# Mutating a minibinder against YafQ

The binder covers a mostly helical face of the mRNA interferase YafQ, a bacterial toxin that cleaves RNA. Leucine, isoleucine and alanine side chains form a nonpolar patch there, bordered by a tyrosine from a strand and by several lysines.

Target sequence: MLEIVYQSRFKKDATGYANNKKAQKIILETIALLQTGKALPKKYKAHPLTGNYIGYLECHGMPDLHLIYQRSDSAVKLYRVGSHADLF

Starting minibinder, 92 residues: MLKRLKGMSAKELKKEFKKMFKKEIKELAKLLKENPDDPLARAALDMAYIMQDNFVEEAEKNPSQAVVLRLGSDSLGLMQFEVETVEESQAQ

In silico complex, binder last:
């Protein structure tokens, strides 16, 4: 089971969803799946990012709820969560 | 648990948030004690503390604002909460 490292910006991003029960549930489920180290379900459409985000992965557990992260053999680093407009 | 936290000092807000989160955090901590490798419970506990800290920080920045906090759990036993900032109405 992988360690989860929460970046300061991710913590602020996630707090923005405090009034959105559906998004909170999806965020928690995504983190739990990432902890297992297994491939995310296909609906998440996990893929590498390019450009300034080279080395980062992106997934989304529901429309317009994107999570940017990195993973190694021992950890998942959570970088950002938000809408496409807020992150890109 | 709907709470009105308007006008509280940072110390009072921390005490109230600790009180409001106490039951849910205790139950999540119990689940982790019984199954330390439960990834959903770990994520939920991490997020509960993250939200608690951020709400205290926000209230300290804007002490004149009222904050309404609701706590609950869904069918998976996950802590969920809602935050509403209530602006002070005009004196009339």
């Amino acid at each position: 089971m992988l360690e989860i490292v929460y970046q300061s910006r991710f913590k602020k991003d996630a707090t923005g969803y405090a009034n959105n029960k559906k998004a909170q549930k999806i965020i928690l489920e995504t983190i739990a799946l990432l902890q297992t180290g297994k491939a995310l379900p296909k609906k998440y459409k996990a893929h590498p990012l390019t450009g300034n985000y080279i080395g980062y992965l992106e997934c989304h557990g529901m429309p317009d709820l994107h999570l940017i992260y990195q993973r190694s053999d021992s950890a998942v680093k959570l970088y950002r969560v938000g809408s496409h407009a807020d992150l890109f | 648990m709907l709470k009105r936290l308007k006008g509280m000092s940072a110390k009072e807000l921390k005490k109230e948030f600790k009180k409001m989160f106490k039951k849910e955090i205790k139950e999540l901590a119990k689940l982790l004690k019984e199954n330390p490798d439960d990834p959903l419970a770990r994520a939920a506990l991490d997020m509960a503390y993250i939200m608690q800290d951020n709400f205290v920080e926000e209230a300290e920045k804007n002490p004149s604002q009222a904050v309404v906090l609701r706590l609950g759990s869904d069918s998976l036993g996950l802590m969920q909460f809602e935050v509403e900032t209530v602006e002070e109405s005009q004196a009339q």

Binder helix 3 runs along this face, from target M1 and A32, past L28, I31 and Y6, to T15 and A18. Binder helix 4 lies beside target A18, N19 and K21. All structures and binding effects here are computed rather than measured, and they may be mistaken.

Each variant adds binder mutations to the running best and is compared with it, beginning with the starting design.

## D38->N, R42->G, M51->S and F81->V

These mutations are predicted to be very harmful, and the variant cannot be placed reliably on the target. Beforehand, binder R42 rests against target M1, M51 covers T15 and A18, and F81 also meets A18, while D38 has no steady contact. Smaller side chains probably remove useful packing, and glycine may weaken helix 3.

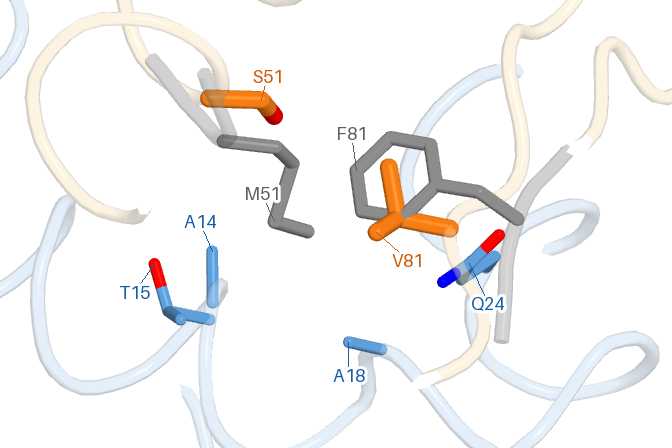
Binder F81->V and M51->S are laid onto the earlier pose near target T15 and A18, with old side chains gray, new ones orange and target residues blue. Dashes in these pictures mark polar contacts in a single prediction; some don't hold up in repeat predictions, and the text doesn't count them.

## D38->M, R42->M, F55->N and E82->K

This set is also predicted to be very harmful, leaving no dependable model of the complex. In the running best, binder F55 covers target T15 and A18, and binder E82 forms a salt bridge with target K21. Asparagine offers less nonpolar surface and lysine could repel K21, but neither effect can be separated from the methionine substitutions.

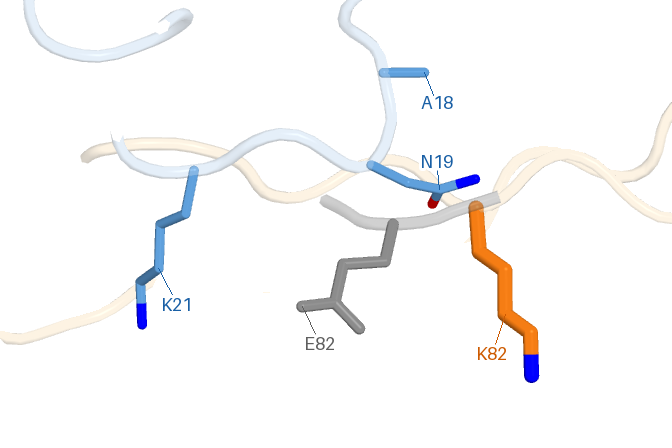
Binder E82->K is shown beside target A18, N19 and K21.

## D37->I, A43->W, M51->T and D74->F

The prediction is strongly harmful, with no clear bound arrangement. Both binder aspartates start at the fringe of the interface, whereas binder A43 sits directly against target I31. Tryptophan may be too large for that space, and threonine may fall short of target T15 and A18, which binder M51 reaches.

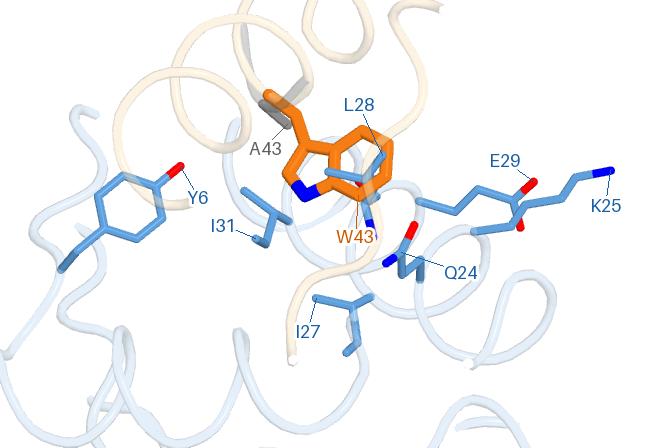
Binder A43->W is overlaid on the earlier pose among target Y6, L28 and I31.

## E82->Q and V83->I

The pair is predicted to be harmless, but brings no gain and is not kept. Binder Q82 gives up the salt bridge and only grazes target K21. Binder I83 preserves valine's packing against target A18 and its backbone hydrogen bond to N19. Binder R42 and L78 also lose contact with target M1 and L28, respectively. Those contacts, like the salt bridge, appear dispensable.

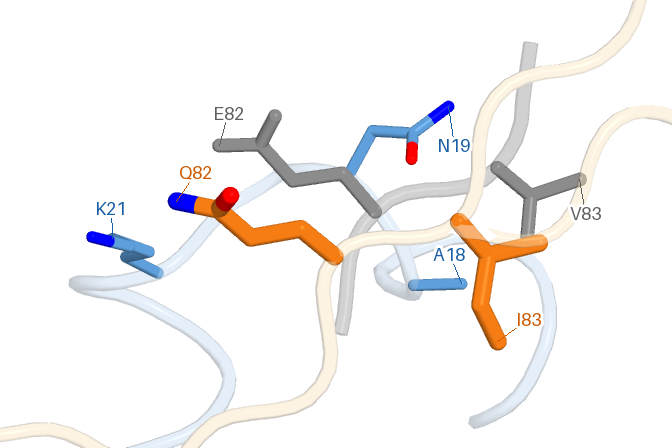
Binder V83->I and E82->Q appear with target A18, N19 and K21.

## N54->D and Q80->Y

These mutations are predicted to be harmless too, and the running best stays. Binder D54 keeps the hydrogen bond to target T15 but trades the one to K11's backbone for a salt bridge with K12, which binder E58 now also engages. Binder Y80 leans on target K21 as glutamine does. Lost packing, of binder F55 on target T15 and binder R42 on target M1, may offset the new charge pairing.

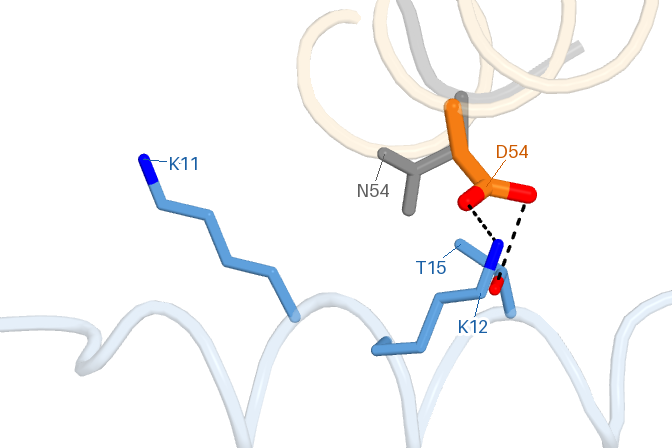
Target K11, K12 and T15 are drawn around binder N54->D.

## I50->K and F81->Q

Together these are predicted to be very harmful, and the binder's position becomes uncertain. Binder I50 originally lies against target Y6 and K11, and binder F81 against target A18. Both mutations make a nonpolar contact polar, and the new lysine could also be repelled by target K11.

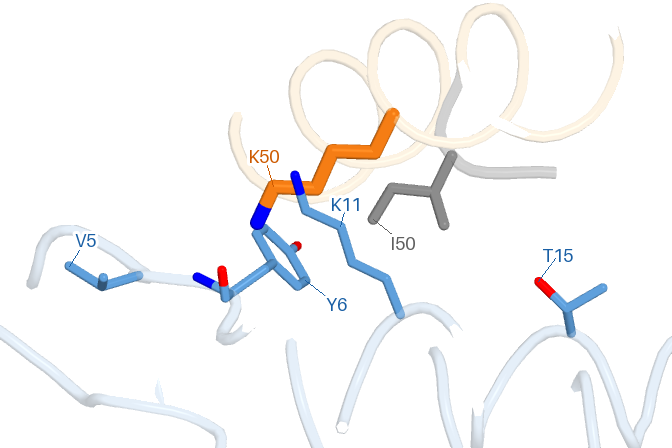
Binder I50->K is superimposed on the earlier pose near target Y6, K11 and T15.

## A43->W and M79->W

The tryptophans are predicted to be severely harmful, and no trustworthy complex emerges. Binder M79 only brushes target Q24 and L28 beforehand, while binder A43 fits against target I31. A second setback involving A43->W strengthens the suspicion of crowding, although that mutation is not isolated in either variant.

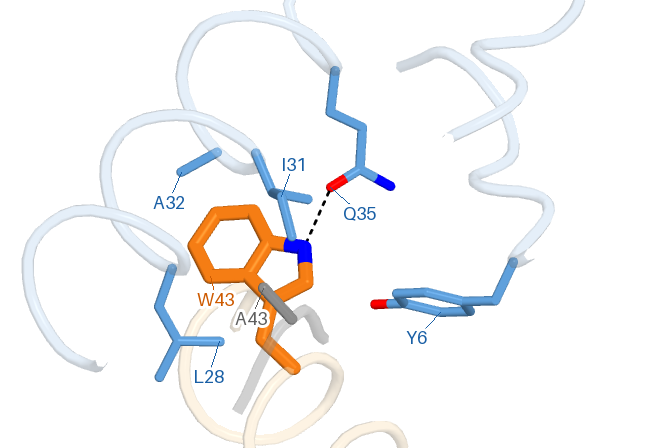
Binder A43->W is shown with target Y6, L28, I31 and A32.

## S73->L and E82->F

This variant's mutations are predicted to be harmless, without improving on the running best, and are not carried forward. Binder position 73 has no steady contact before or after. Binder F82 replaces the salt bridge to target K21 with packing, and binder R42 leaves target M1. Lysine has a long hydrocarbon stem, which may explain why a ring serves about as well as an acid.

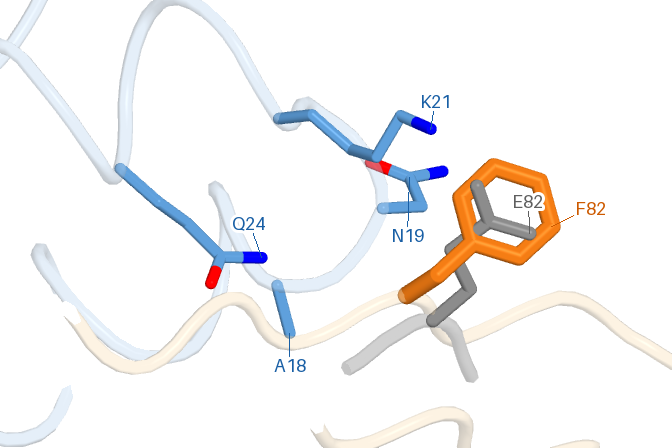
Binder E82->F appears near target K21 and Q24.

## D37->L and D46->A

A very harmful effect is predicted, with the binding mode unresolved. Binder D37 hardly reaches target M1, but binder D46 both packs against target Y6 and hydrogen-bonds to it. Alanine's side chain cannot make that bond, so D46->A is the likelier cause.

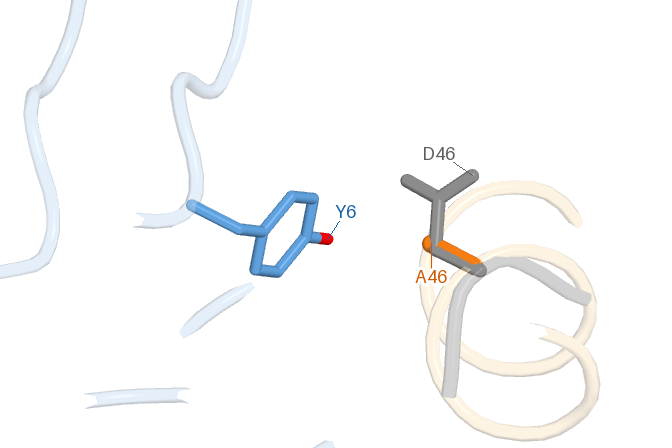
Binder D46->A is shown next to target Y6.

## A44->I, I50->N, F81->Y and E82->P

This combination is predicted to be very harmful, and its contacts cannot be assigned. Asparagine would replace binder I50's nonpolar contact with target Y6 and K11. Proline, lacking a backbone NH, may disrupt helix 4, and isoleucine may crowd target L28 where binder A44 just reaches it. Any of these could contribute.

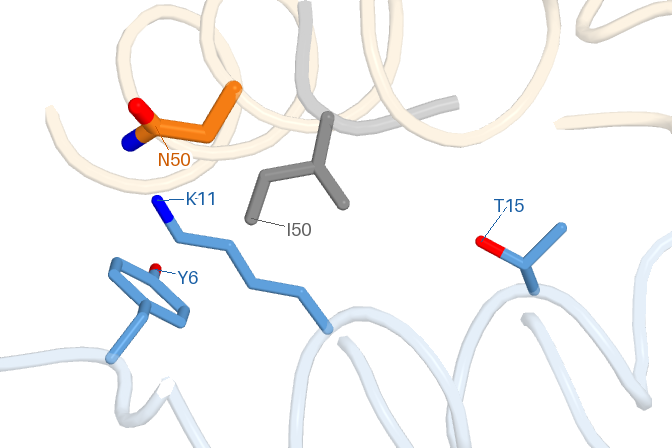
Binder I50->N is laid onto the earlier pose beside target Y6, K11 and T15.

## P39->L and F81->L

These mutations are predicted to be helpful, and the variant becomes the running best. Binder L39 meets the same target residues as proline: M1, A32 and Q35. Binder L81 retains only a faint contact with target A18, while binder R42 and L78 lose their packing. Leucine may fill the site at position 39 better, but the contacts alone do not explain the gain.

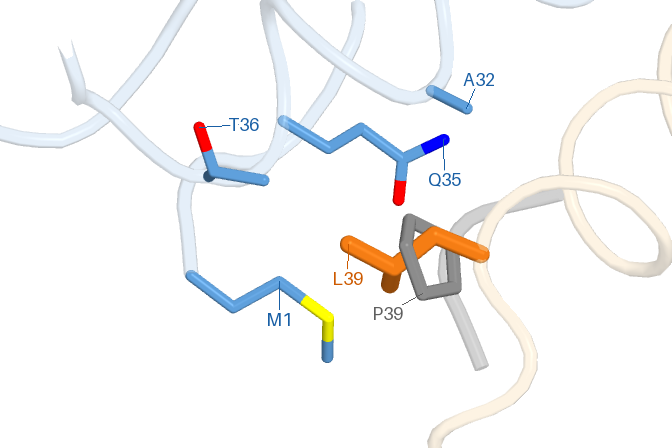
Binder P39->L is drawn among target M1, A32, Q35 and T36.

## L40->Y and A43->L

Against the new running best, this pair is predicted to be harmful and is dropped. Binder Y40 keeps leucine's contact with target L28 but loses E29. Binder position 43 stays on target I31 and exchanges L28 for A32. The binder shifts, bringing its M47 against target F10. The added bulk plausibly pushes helix 3 into a poorer fit.

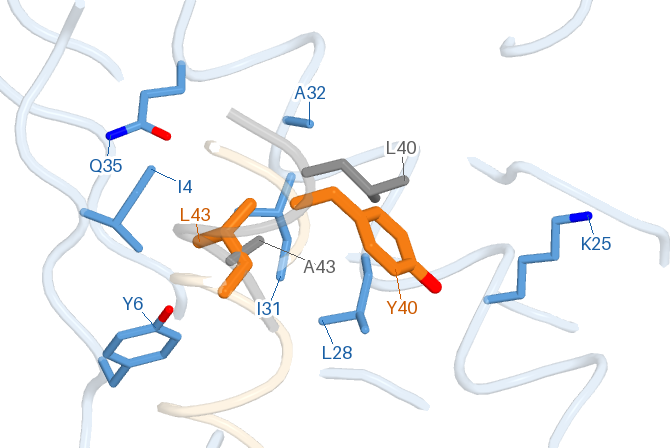
Binder A43->L and L40->Y are shown with target L28, I31 and A32.

## L40->S and F55->E

The predicted effect is very harmful, with no reliable placement of the binder. In the running best, binder L40 covers target L28 and E29, and binder F55 covers target T15 and A18. Serine and glutamate probably suit these sites poorly, since burying polar groups without partners is costly.

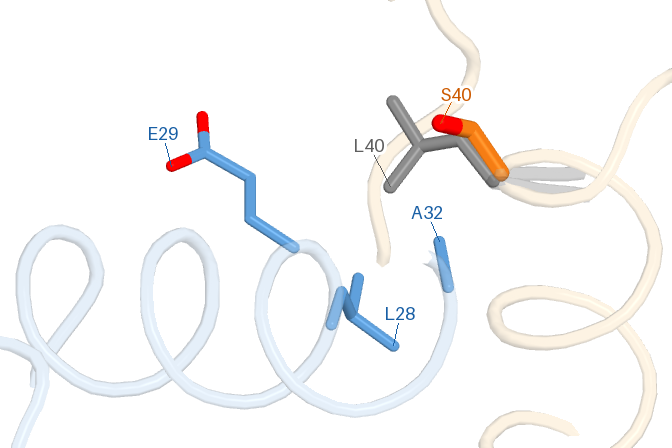
Binder L40->S appears beside target L28, E29 and A32.

## D74->E and L78->A

This pair is predicted to be helpful, and both mutations join the running best. Neither position has a steady contact beforehand. Now the binder shifts, and its E74 lies against target K21 and forms a backbone-to-backbone hydrogen bond with A18. Binder S73 gains target A18, and binder M79 gains target Q24. Binder A78 still has no steady contact, but its smaller size may let helix 4 settle differently.

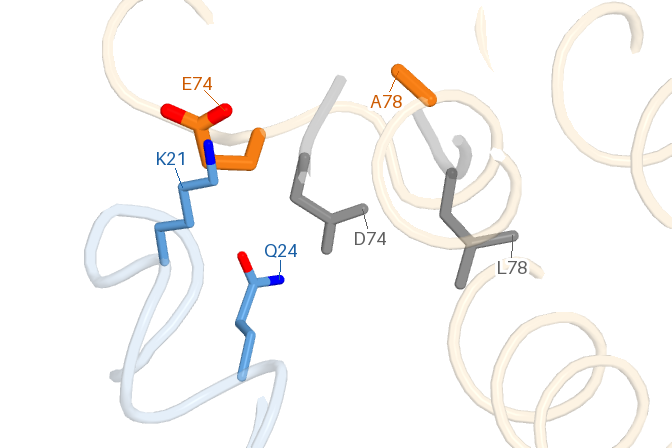
Binder D74->E and L78->A are shown near target K21 and Q24, with the old binder laid onto the new pose.

## L40->Q, A44->Y, M47->F and I50->H

These helix 3 mutations are predicted to be very harmful, leaving the complex poorly defined. Beforehand, binder L40 and M47 both press on target L28, with binder A44 close by, and binder I50 meets target Y6 and K11. The variant probably disturbs this central packing through both added bulk and added polarity.

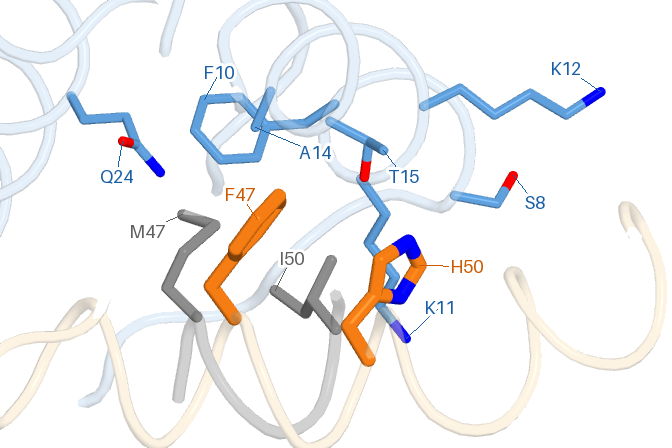
Binder M47->F and I50->H are overlaid on the earlier pose near target F10, K11, A14 and T15.

## A44->V, I50->W, L69->I and G72->Y

Again the prediction is strongly harmful, and no convincing bound structure results. Of the original binder residues, only I50 packs firmly, against target Y6 and K11; the others skim the surface. The replacements are largely hydrophobic, which suggests that shape and size matter as well as nonpolar character.

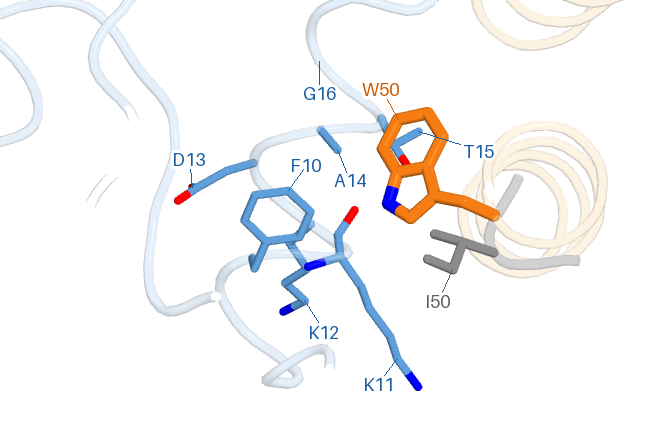
Binder I50->W is superimposed on the earlier pose beside target K11, A14 and T15.

## L40->A and E82->F

Together these are predicted to be very helpful, giving a new running best. Binder A40 only grazes target L28 and A32, and binder F82 trades the salt bridge with target K21 for packing on Q24. The pose shifts: binder L39, A44 and M47 gain target T36, L28 and I31, respectively. Binder M47 leaves target A14 and L28, and binder N54 loses its hydrogen bond to target K11.

E82->F brings no predicted gain in its earlier pairing with S73->L, so the benefit here may depend on the smaller residue at position 40 or on the mutations kept since then.

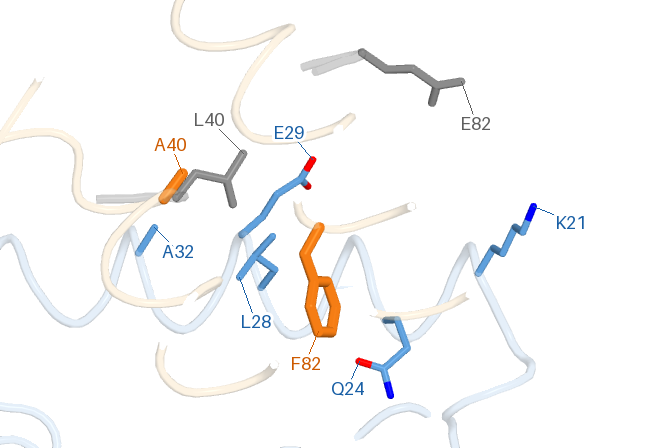
Binder L40->A and E82->F are drawn with target K21, Q24, L28 and A32.

## A40->L, L81->F, T85->V and S89->R

This set is predicted to be helpful and is kept. Binder L40, restored, again covers target L28 and E29. Binder F81, also restored, extends leucine's contact with target K21 to Q24 and K25. Binder V85 keeps target K25 but loses L28, and binder R89 newly brushes target E29.

Elsewhere, binder A43 and M47 regain target L28, M47 also regains target A14, and binder E88 loses a salt bridge with target K25. Broader packing may outweigh that loss, and alanine at position 40 appears unnecessary in this setting.

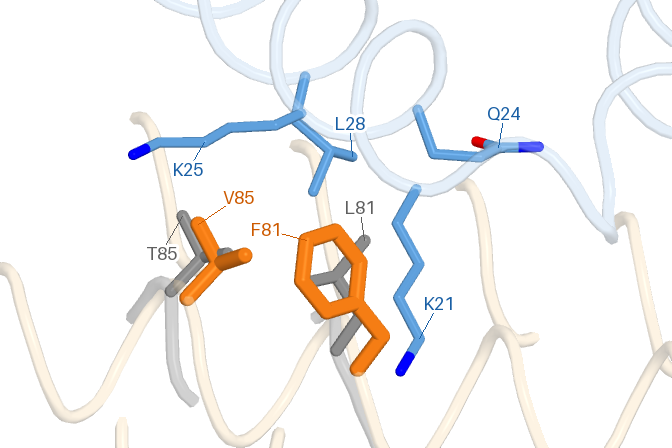
Binder L81->F and T85->V appear beside target K21, Q24, K25 and L28.

## The overall best design

The last variant is the overall best and is predicted to bind far better than the start. It carries P39->L, D74->E, L78->A, E82->F, T85->V and S89->R.

Final sequence: MLKRLKGMSAKELKKEFKKMFKKEIKELAKLLKENPDDLLARAALDMAYIMQDNFVEEAEKNPSQAVVLRLGSESLGAMQFFVEVVEERQAQ

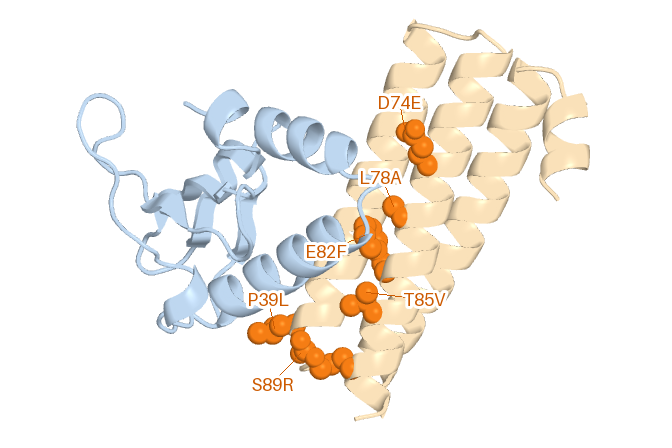
The whole final complex shows the target in pale blue and the binder in pale orange, with side chains that differ from the start as orange spheres.

## What YafQ wants from a binder

The predictions favor a closely fitted nonpolar stripe on binder helix 3. Binder L39 covers target M1, A32, Q35 and T36, while binder L40 and M47 gather around target L28 with the small A43 and A44. Binder I50 meets target Y6 and K11, and binder M51 covers target T15 and A18. Polar residues border the stripe: binder D46 hydrogen-bonds to target Y6, and binder N54 and E58 engage target K12.

On helix 4, the favored design puts binder E74 against target N19 and a small A78 against target A18. Binder F81, F82 and V85 spread nonpolar surface over target K21, Q24, K25 and L28, and a salt bridge to K21 appears optional.

Because the mutations come in groups, the cautions are inferences. The predictions argue against enlarging binder positions 43 and 44, replacing I50 with a polar or much bulkier residue, removing D46's hydrogen bond, or making positions 40, 51 and 55 polar.